# Minibinder mutations against a Myxococcia NIPSNAP domain-containing protein

Target, a NIPSNAP domain-containing protein from Myxococcia (possibly a single domain): MADSGLLIGWDKVAAGRESHAVELWGEMLVYLRRLHAEGILDRFEPVLLGAHGGHLNGFVLVWGSLEHLEQLRNSEEFLLFNVRAQKTLDGFAVIRAHFGDEAAKILRLYGTA

Starting binder, 88 residues: MSREEYKKLLVEELKLEEEDAEKLLDAFEKFGEENGVSLEELFNDFLFFALTIKATVPDPEKAAREIKELAEVVSREMEEYLEEKEES

Here is the predicted structure of the unmutated complex.
């Protein structure tokens, strides 16, 4: 299992953008499953959150090598997806996630001064 | 869970027409066979986004129309992927 990931999350659908969100989510599902099938992503998990009244009302978590995730983030297809998502979903964010040994390395960097 | 049980959930819980549910499940099976992804995995992915729509859209009839659109988008995208792979 890769030690690197991305959290792809959002708060809610922007007002008046409900049909755009549906198109976006359908495309995202198939796109991420294609990347998983092609070996770019090691794992793909949509996560349904319990009720809470806060921000972040949904997210997808993906795992992949740092190299693959960097290639993905710089790809034209992903950049276009990000632009569309930012216009469609309030609070949309793609956030680096770190696990295992990668997380330990980052913690050590925070400890250096 | 069998394909027929998945179809029942799509029709009864998500209010898809039988024809739309069959088309979606056909796409799932073809895409899944080609890519080594189970029907269960693809159904659960779809269900996540369908439930997100239900939580976002309070009007049940509008939510049902949006879930139908989601099914159409997913079917189309999977079919397009399979066509591209066949041609390459």
């Amino acid at each position: 299992m890769a030690d690197s990931g991305l959290l792809i999350g959002w708060d809610k659908v922007a007002a008046g953008r409900e049909s755009h969100a549906v198109e976006l989510w359908g495309e995202m599902l198939v796109y991420l499953r294609r990347l998983h099938a092609e070996g770019i992503l090691d794992r793909f998990e949509p996560v349904l959150l319990g009720a809470h009244g806060g921000h972040l009302n949904g997210f997808v978590l993906v795992w992949g090598s740092l190299e693959h995730l960097e290639q993905l983030r710089n790809s034209e297809e992903f950049l276009l997806f990000n632009v569309r998502a930012q216009k469609t979903l309030d609070g949309f964010a793609v956030i680096r996630a770190h696990f295992g040994d990668e997380a330990a390395k980052i913690l050590r960097l925070y400890g250096t001064a | 869970m069998s394909r027929e049980e998945y179809k029942k959930l799509l029709v009864e819980e998500l209010k898809l027409e039988e024809e739309d549910a069959e088309k979606l499940l056909d796409a799932f099976e073809k895409f899944g066979e080609e890519n080594g992804v189970s029907l269960e995995e693809l159904f659960n992915d779809f269900l996540f986004f369908a439930l997100t729509i239900k939580a976002t859209v309070p009007d049940p009839e509008k939510a049902a129309r949006e879930i139908k659109e989601l099914a159409e988008v997913v079917s189309r995208e999977m079919e397009e992927y399979l066509e591209e792979k066949e041609e390459s």

The site centred on a helical stretch of the target, from Val22 to Ala37, beside strand residues including Trp10, Phe44 and Pro46. The binder met it mainly with helices 3 and 4, with some help from helix 2. None of these binders was made or assayed, and all structures and outcomes are computed predictions.

## Asn35 to Ala, Glu77 to Pro

Binder Asn35 touched target Ala37, while Glu77 lay against target Val30 and the like-charged Glu27. For this variant, predicted affinity fell steeply relative to the starting design.

Ala35 only grazed target Ala37, and Pro77 kept just the contact with target Val30. Proline cannot donate a backbone hydrogen bond and may have disturbed helix 4, though neither mutation was tested alone.

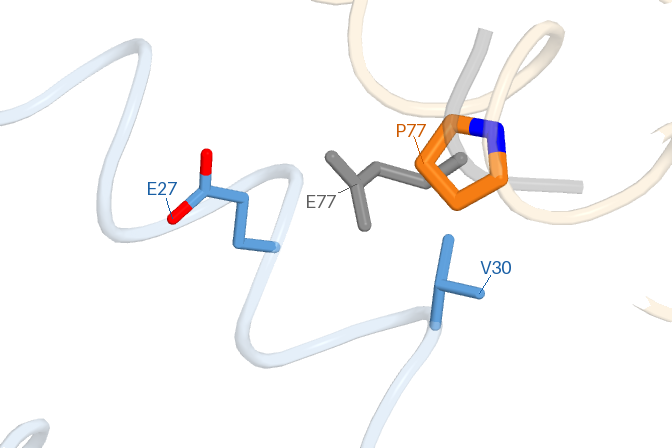
Glu77 to Pro near target Glu27 and Val30, with the old side chain gray, the new one orange and target residues blue. These views use one predicted model apiece and draw its polar contacts as dashes; the text follows the consensus of the predictions, so the two can differ.

## Asp45 to Asn, Tyr81 to Phe

Binder Asp45 formed a salt bridge with target Arg33 and touched Leu29 and Phe44. Tyr81 rested on target Arg34. With both mutations made, binding was expected to be much poorer.

No reliable bound structure emerged. Neutralizing the partner of target Arg33 was a plausible cause, but the lost tyrosine hydroxyl could also have mattered.

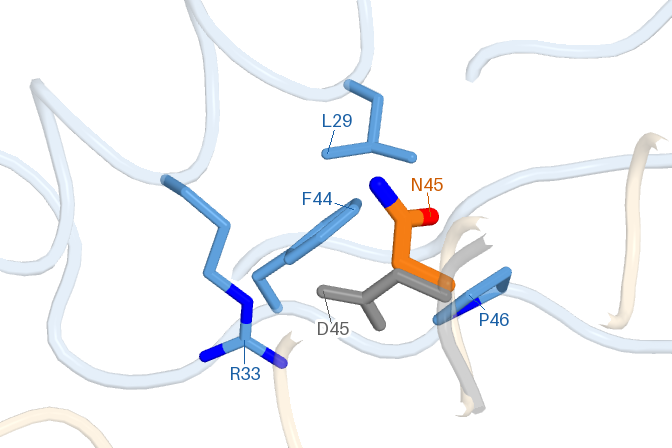
Asp45 to Asn, overlaid on the earlier pose, with target Leu29, Arg33, Phe44 and Pro46.

## Asp45 to Glu, Glu66 to Tyr

Binder Asp45 paired with target Arg33, and Glu66 touched only target Val22. Carrying these mutations, the binder was predicted to outbind the starting design, and it became the current lead.

Glu45 kept the salt bridge and also reached target Pro46, while Tyr66 covered target Glu18, Ser19 and Val22. Binder Glu69 gained a hydrogen bond to target Ser19, and Arg76 a salt bridge to target Glu27. Replacing an acid with a broad ring probably suited this acidic stretch.

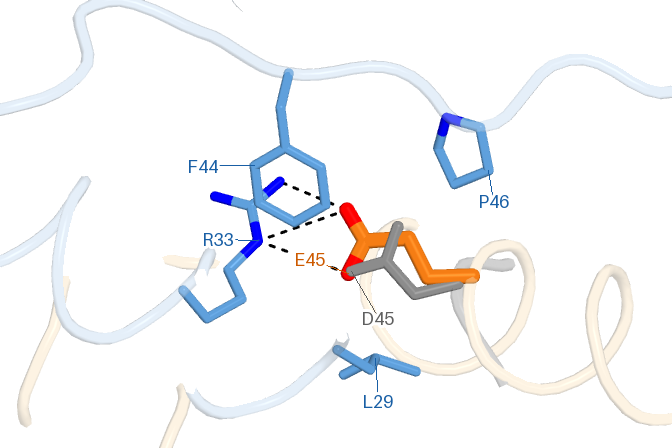
Asp45 to Glu with target Leu29, Arg33, Phe44 and Pro46.

## Phe49 to Tyr, Ala55 to Arg

Binder Phe49 sat against target Trp10, Trp25, Met28 and Leu29, whereas Ala55 had no consistent contact. Predicted affinity rose, and both mutations were carried forward.

Tyr49 touched target Trp25 and Leu29. Arg55 lay along target Leu48 and hydrogen-bonded to the backbone of Leu49 and Asn57, and binder Leu51 also met target Leu48. Arginine's reach may have added an anchor, although its share could not be separated from the tyrosine's.

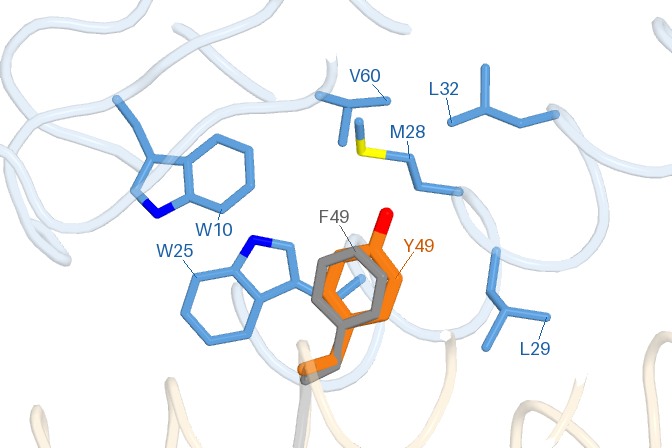
Phe49 to Tyr with target Trp10, Trp25, Met28, Leu29, Leu32 and Val60.

## Phe31 to Leu, Glu77 to Asp

Binder Phe31 leaned on target Val30 and Arg33, and Glu77 on target Glu27 and Val30. Once these mutations were made, modelled binding was far poorer than the current lead's.

The variant had no dependable placement on the target. Both side chains near target Val30 had shrunk, and aspartate, which favors helices less than glutamate, still carried a charge that target Glu27 would repel.

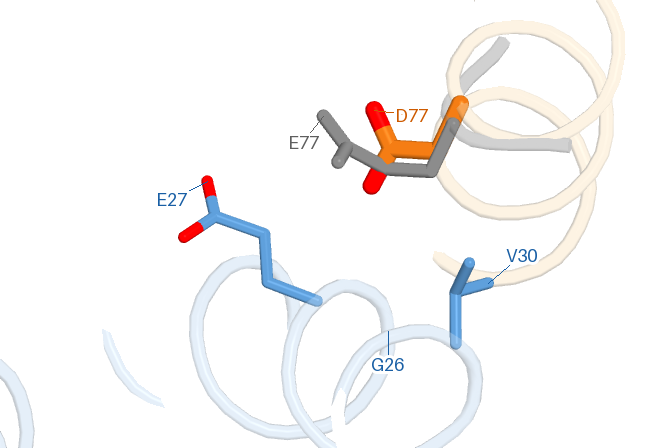
Glu77 to Asp, overlaid on the earlier pose, with target Gly26, Glu27 and Val30.

## Val37 to Trp, Phe48 to Lys

Binder Val37, in a loop, touched target Arg33. Phe48 lay across target Trp10, Pro46, Val47 and Leu48. With this pair included, the binder was predicted to fall well short of the current lead.

No trustworthy complex was obtained. Putting a charge on that hydrophobic patch was probably costly, and the bulky tryptophan may also have crowded the loop.

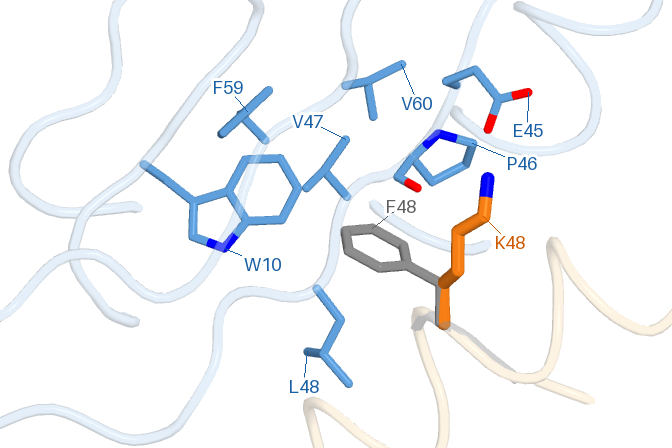
Phe48 to Lys, overlaid on the earlier pose, with target residues including Trp10, Pro46, Val47 and Leu48.

## Asn35 to Val, Glu45 to Asp, Thr52 to Leu

Binder Asn35 touched target Ala37, Glu45 met target Leu29, Arg33 and Phe44, and Thr52 touched target Trp25. Computed affinity increased, making this variant the current lead.

Val35 stayed on target Ala37, and Asp45 kept the salt bridge while leaving target Phe44. Leu52 spanned target Trp10, Trp25 and Leu48. Swapping polar for nonpolar side chains at positions 35 and 52 may have suited these surfaces, but no single mutation could be credited.

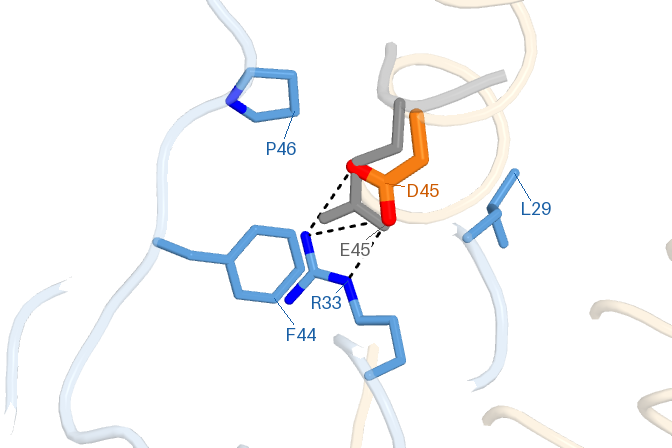
Glu45 to Asp with target Leu29, Arg33, Phe44 and Pro46.

## Tyr49 to Phe, Val74 to Ile

Binder Tyr49 now contacted target Trp25, Met28 and Leu29, and Val74 target Gly26 and Leu29. With these mutations, binding was likely to be poorer.

Phe49 kept the same partners, but Ile74 lost target Leu29. Binder Phe48, Leu51 and Arg55 lost target Trp10, Leu48 and Ala51, respectively, suggesting that helix 3 had shifted.

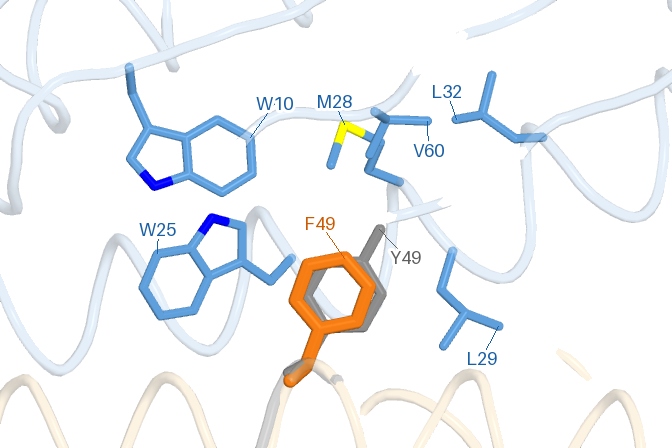
Tyr49 to Phe with target Trp10, Trp25, Met28, Leu29, Leu32 and Val60.

## Phe48 to Leu, Leu52 to Phe

Binder Phe48 covered target Trp10 and Pro46 through Leu48, and Leu52 touched target Trp10, Trp25 and Leu48. The binder with these residues exchanged was predicted to trail the current lead by a wide margin.

Phe52 added target Gly58, but the new leucine at 48 held only target Pro46. The patch seemed to need a broad ring at 48, for which a ring one turn away was no substitute.

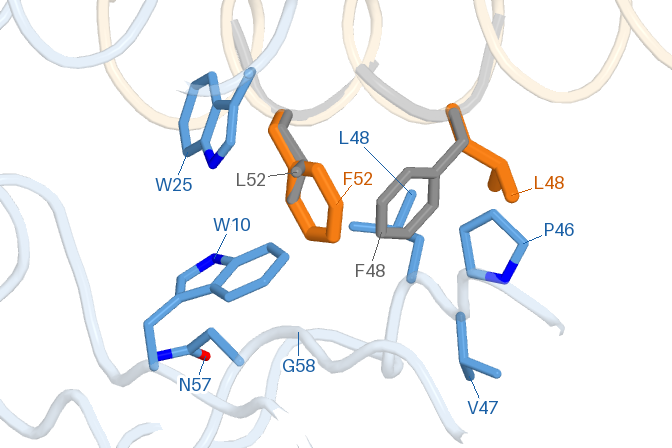
Leu52 to Phe and Phe48 to Leu with target residues including Trp10, Trp25, Pro46 and Leu48.

## Val37 to Pro, Glu77 to Lys

Binder Val37 touched target Arg33, and Glu77 faced target Glu27 and Val30. Predicted affinity stayed about level, and the current lead was retained.

Pro37 kept its contact and Lys77 formed a salt bridge with target Glu27, while binder Val35 left target Ala37. The new ion pair may have been too exposed to water to add much.

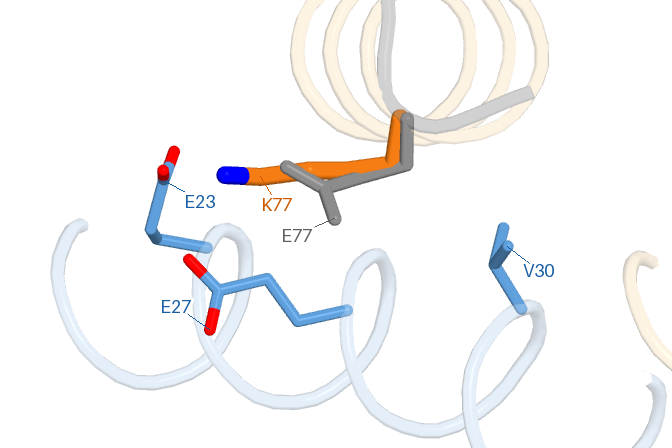
Glu77 to Lys with target Glu23, Glu27 and Val30.

## Tyr49 to Trp, Leu70 to Trp

Binder Tyr49 and Leu70 both touched target Trp25, with Tyr49 also on target Met28 and Leu29, and Leu70 on target Val22. With two tryptophans in their place, binding was expected to be much poorer.

Trp49 gained target Trp10 and Val60 but lost Leu29, and Trp70 added target Gly26 and Leu29. Binder Phe48, Leu51 and Val74 all lost contacts, so the larger rings probably displaced their neighbours.

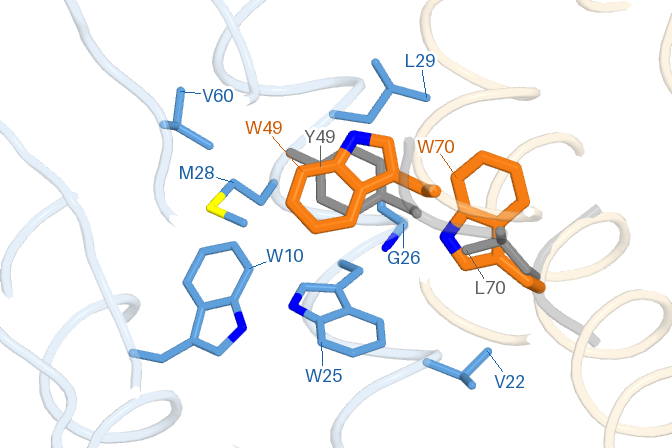
Tyr49 to Trp and Leu70 to Trp with target residues including Trp10, Val22, Trp25 and Leu29.

## Glu41 to Arg, Arg76 to Tyr, Tyr81 to Leu

Binder Glu41 and Arg76 formed salt bridges with target Arg33 and Glu23, respectively, and Tyr81 rested on target Arg34. Carrying all three mutations, the binder was modelled to underperform the current lead severely.

Its position on the target was uncertain. Losing both ion pairs and placing a positive charge beside target Arg33 offered a likely explanation.

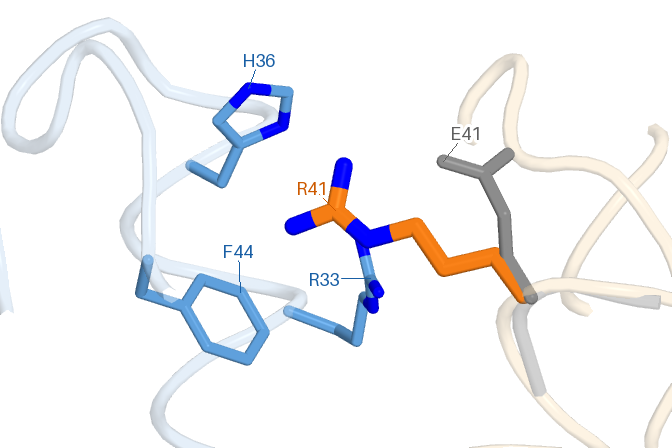
Glu41 to Arg, overlaid on the earlier pose, with target Arg33, His36 and Phe44.

## Phe31 to Ile, Val35 to Arg

Binder Phe31 touched target Val30 and Arg33, and Val35 target Ala37. For this variant, computed affinity dropped sharply.

Ile31 made no lasting contact, while Arg35 still reached target Ala37. The short, branched isoleucine may have fitted helix 2 poorly, or the arginine may have been repelled by target Arg33 and Arg34.

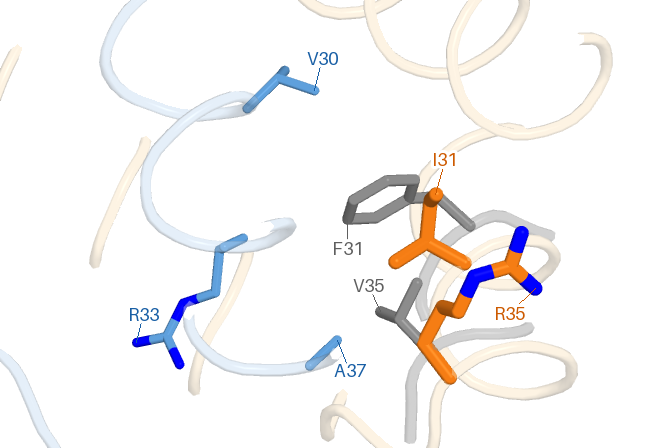
Phe31 to Ile and Val35 to Arg with target Val30, Arg33 and Ala37.

## Phe31 to Leu, Val73 to Ile

Binder Phe31 lay on target Val30 and Arg33, and Val73 on target Glu23 and Gly26. With these mutations, predicted binding was comparable, and the current lead stood.

Leu31 only brushed target Arg33, while Ile73 added target Val22. Binder Glu41 and Arg76 lost their salt bridges, so neither appeared essential. Tolerance of Leu31 here cast suspicion on Asp77 in their earlier pairing, although the background differed.

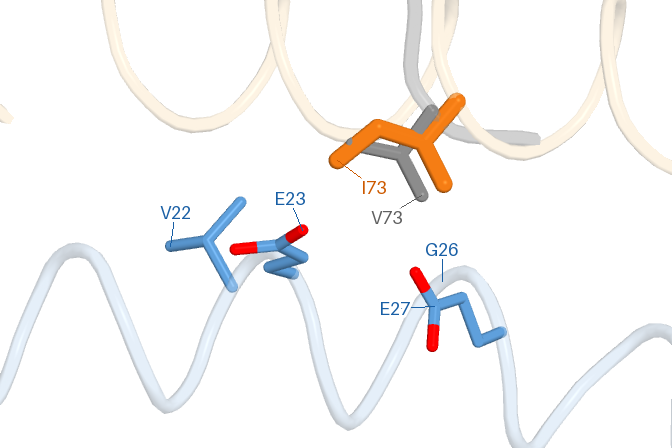
Val73 to Ile with target Val22, Glu23, Gly26 and Glu27.

## Leu51 to Met, Glu77 to Arg

Binder Leu51 touched target Leu48, and Glu77 sat by target Glu27 and Val30. With this pair included, the binder was predicted to track the current lead closely, and neither mutation was kept.

Met51 preserved its contact, and Arg77 paired with target Glu27. As with lysine, correcting the charge mismatch brought no evident benefit.

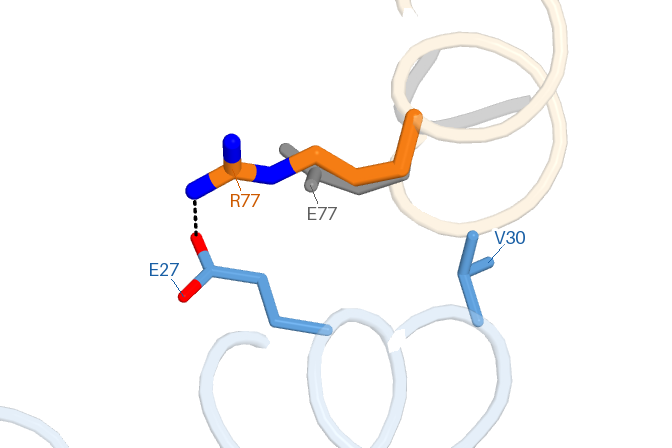
Glu77 to Arg with target Glu27 and Val30.

## Tyr49 to Phe, Thr56 to Tyr, Val57 to Asp

Binder Tyr49 contacted target Trp25, Met28 and Leu29. Thr56 touched target Val13, and Val57 just reached target Glu18. Modelled affinity fell relative to the current lead.

Tyr56 hydrogen-bonded to target Trp10 and touched Lys12, Val13 and Trp25, while Asp57 had no stable partner. As in the earlier return to Phe49, binder Phe48 and Leu51 lost target Trp10 and Leu48, respectively. This pointed to a role for the Tyr49 hydroxyl, though its own contacts did not reveal one.

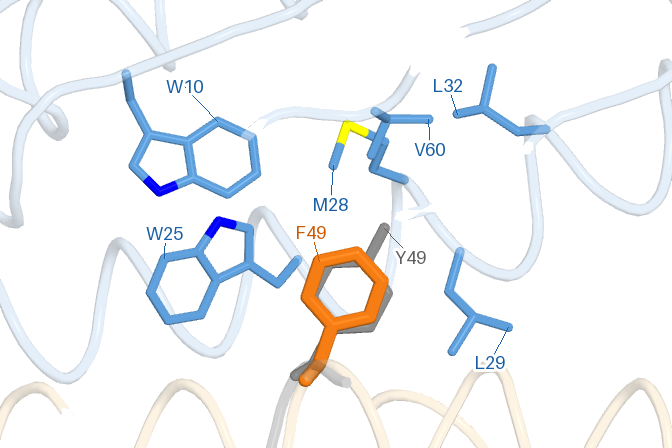
Tyr49 to Phe with target Trp10, Trp25, Met28, Leu29, Leu32 and Val60.

## Phe31 to Val, Arg76 to His

Binder Phe31 rested on target Val30 and Arg33, and Arg76 paired with target Glu23. Once both were replaced, binding was likely to be far poorer.

No convincing bound arrangement was found. Valine, like isoleucine, branches close to the backbone and may have suited position 31 poorly, while histidine gave up arginine's reach and most of its charge.

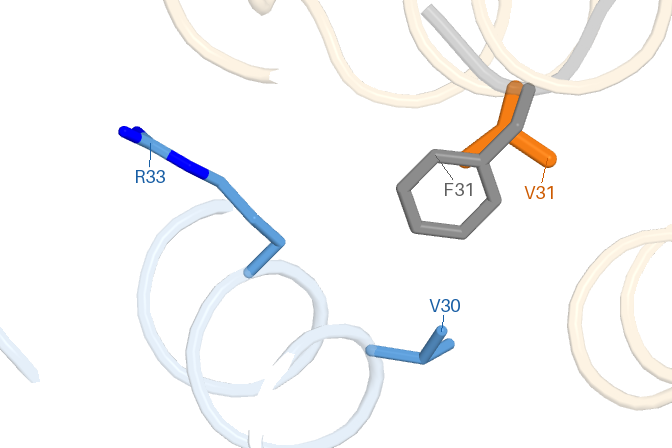
Phe31 to Val, overlaid on the earlier pose, with target Val30 and Arg33.

## Leu52 to Ala, Ser75 to Val

Binder Leu52 touched target Trp10, Trp25 and Leu48, whereas Ser75 had no regular contact. With these mutations, the binder was expected to roughly match the current lead, which stayed in place.

Ala52 kept only target Trp25, and Val75 remained away from the target. Binder Arg55 regained its hydrogen bond to the backbone of target Asn57. That may have compensated, or leucine's extra packing may have mattered little.

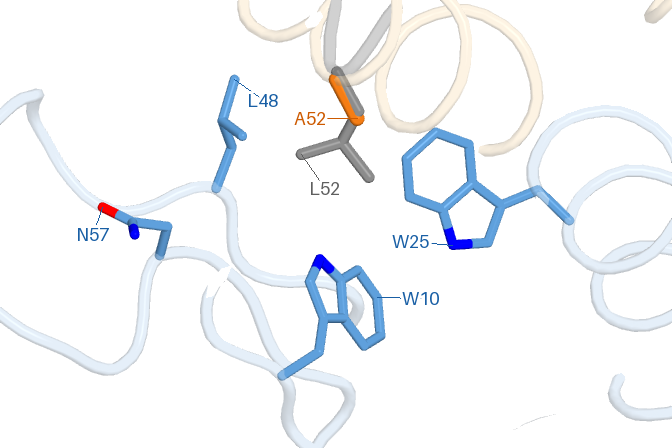
Leu52 to Ala with target Trp10, Trp25, Leu48 and Asn57.

## The final design

The best design overall came from Asn35 to Val, Glu45 to Asp and Thr52 to Leu. It also carried Tyr49, Arg55 and Tyr66, with position 45 back at its original aspartate. It had a confidently modelled interface and was predicted to bind far better than the starting design.

Final binder: MSREEYKKLLVEELKLEEEDAEKLLDAFEKFGEEVGVSLEELFNDFLFYALLIKRTVPDPEKAARYIKELAEVVSREMEEYLEEKEES

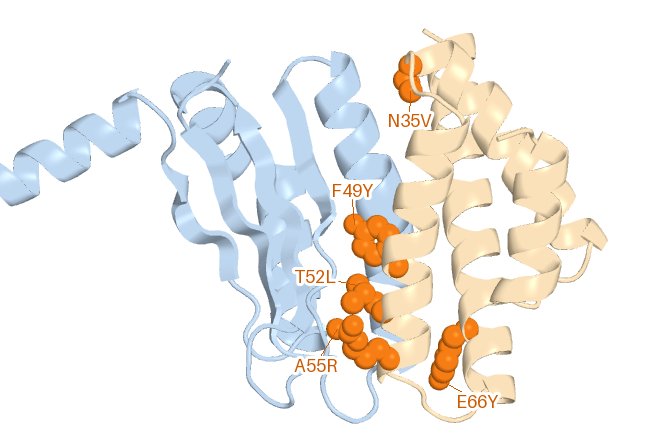
The final complex, with the target pale blue, the binder pale orange and side chains that differ from the start as orange spheres.

## What the target wants from a binder

The predictions favored a hydrophobic centre on helix 3, with binder Phe48 across target Trp10 and Pro46 through Leu48, and Tyr49 against target Trp25, Met28 and Leu29. Around it, they favored an acid at binder position 45 for target Arg33, Arg55 reaching the backbone of target Leu49, Tyr66 over target Glu18 through Val22, and nonpolar residues at binder positions 35 and 52. These preferences were inferred from combined mutations.

On the binder, position 52 tolerated alanine, 51 methionine and 73 isoleucine, while 77 accepted long side chains of either charge. The predictions disfavored variants that removed the ring at 48, neutralized 45, replaced Tyr49, Arg76 or Tyr81, put isoleucine or valine at 31, or put proline or aspartate at 77. Added bulk or an extra salt bridge did not reliably improve predicted binding, and preserving the packing around binder Phe48 and Tyr49 appeared to matter more.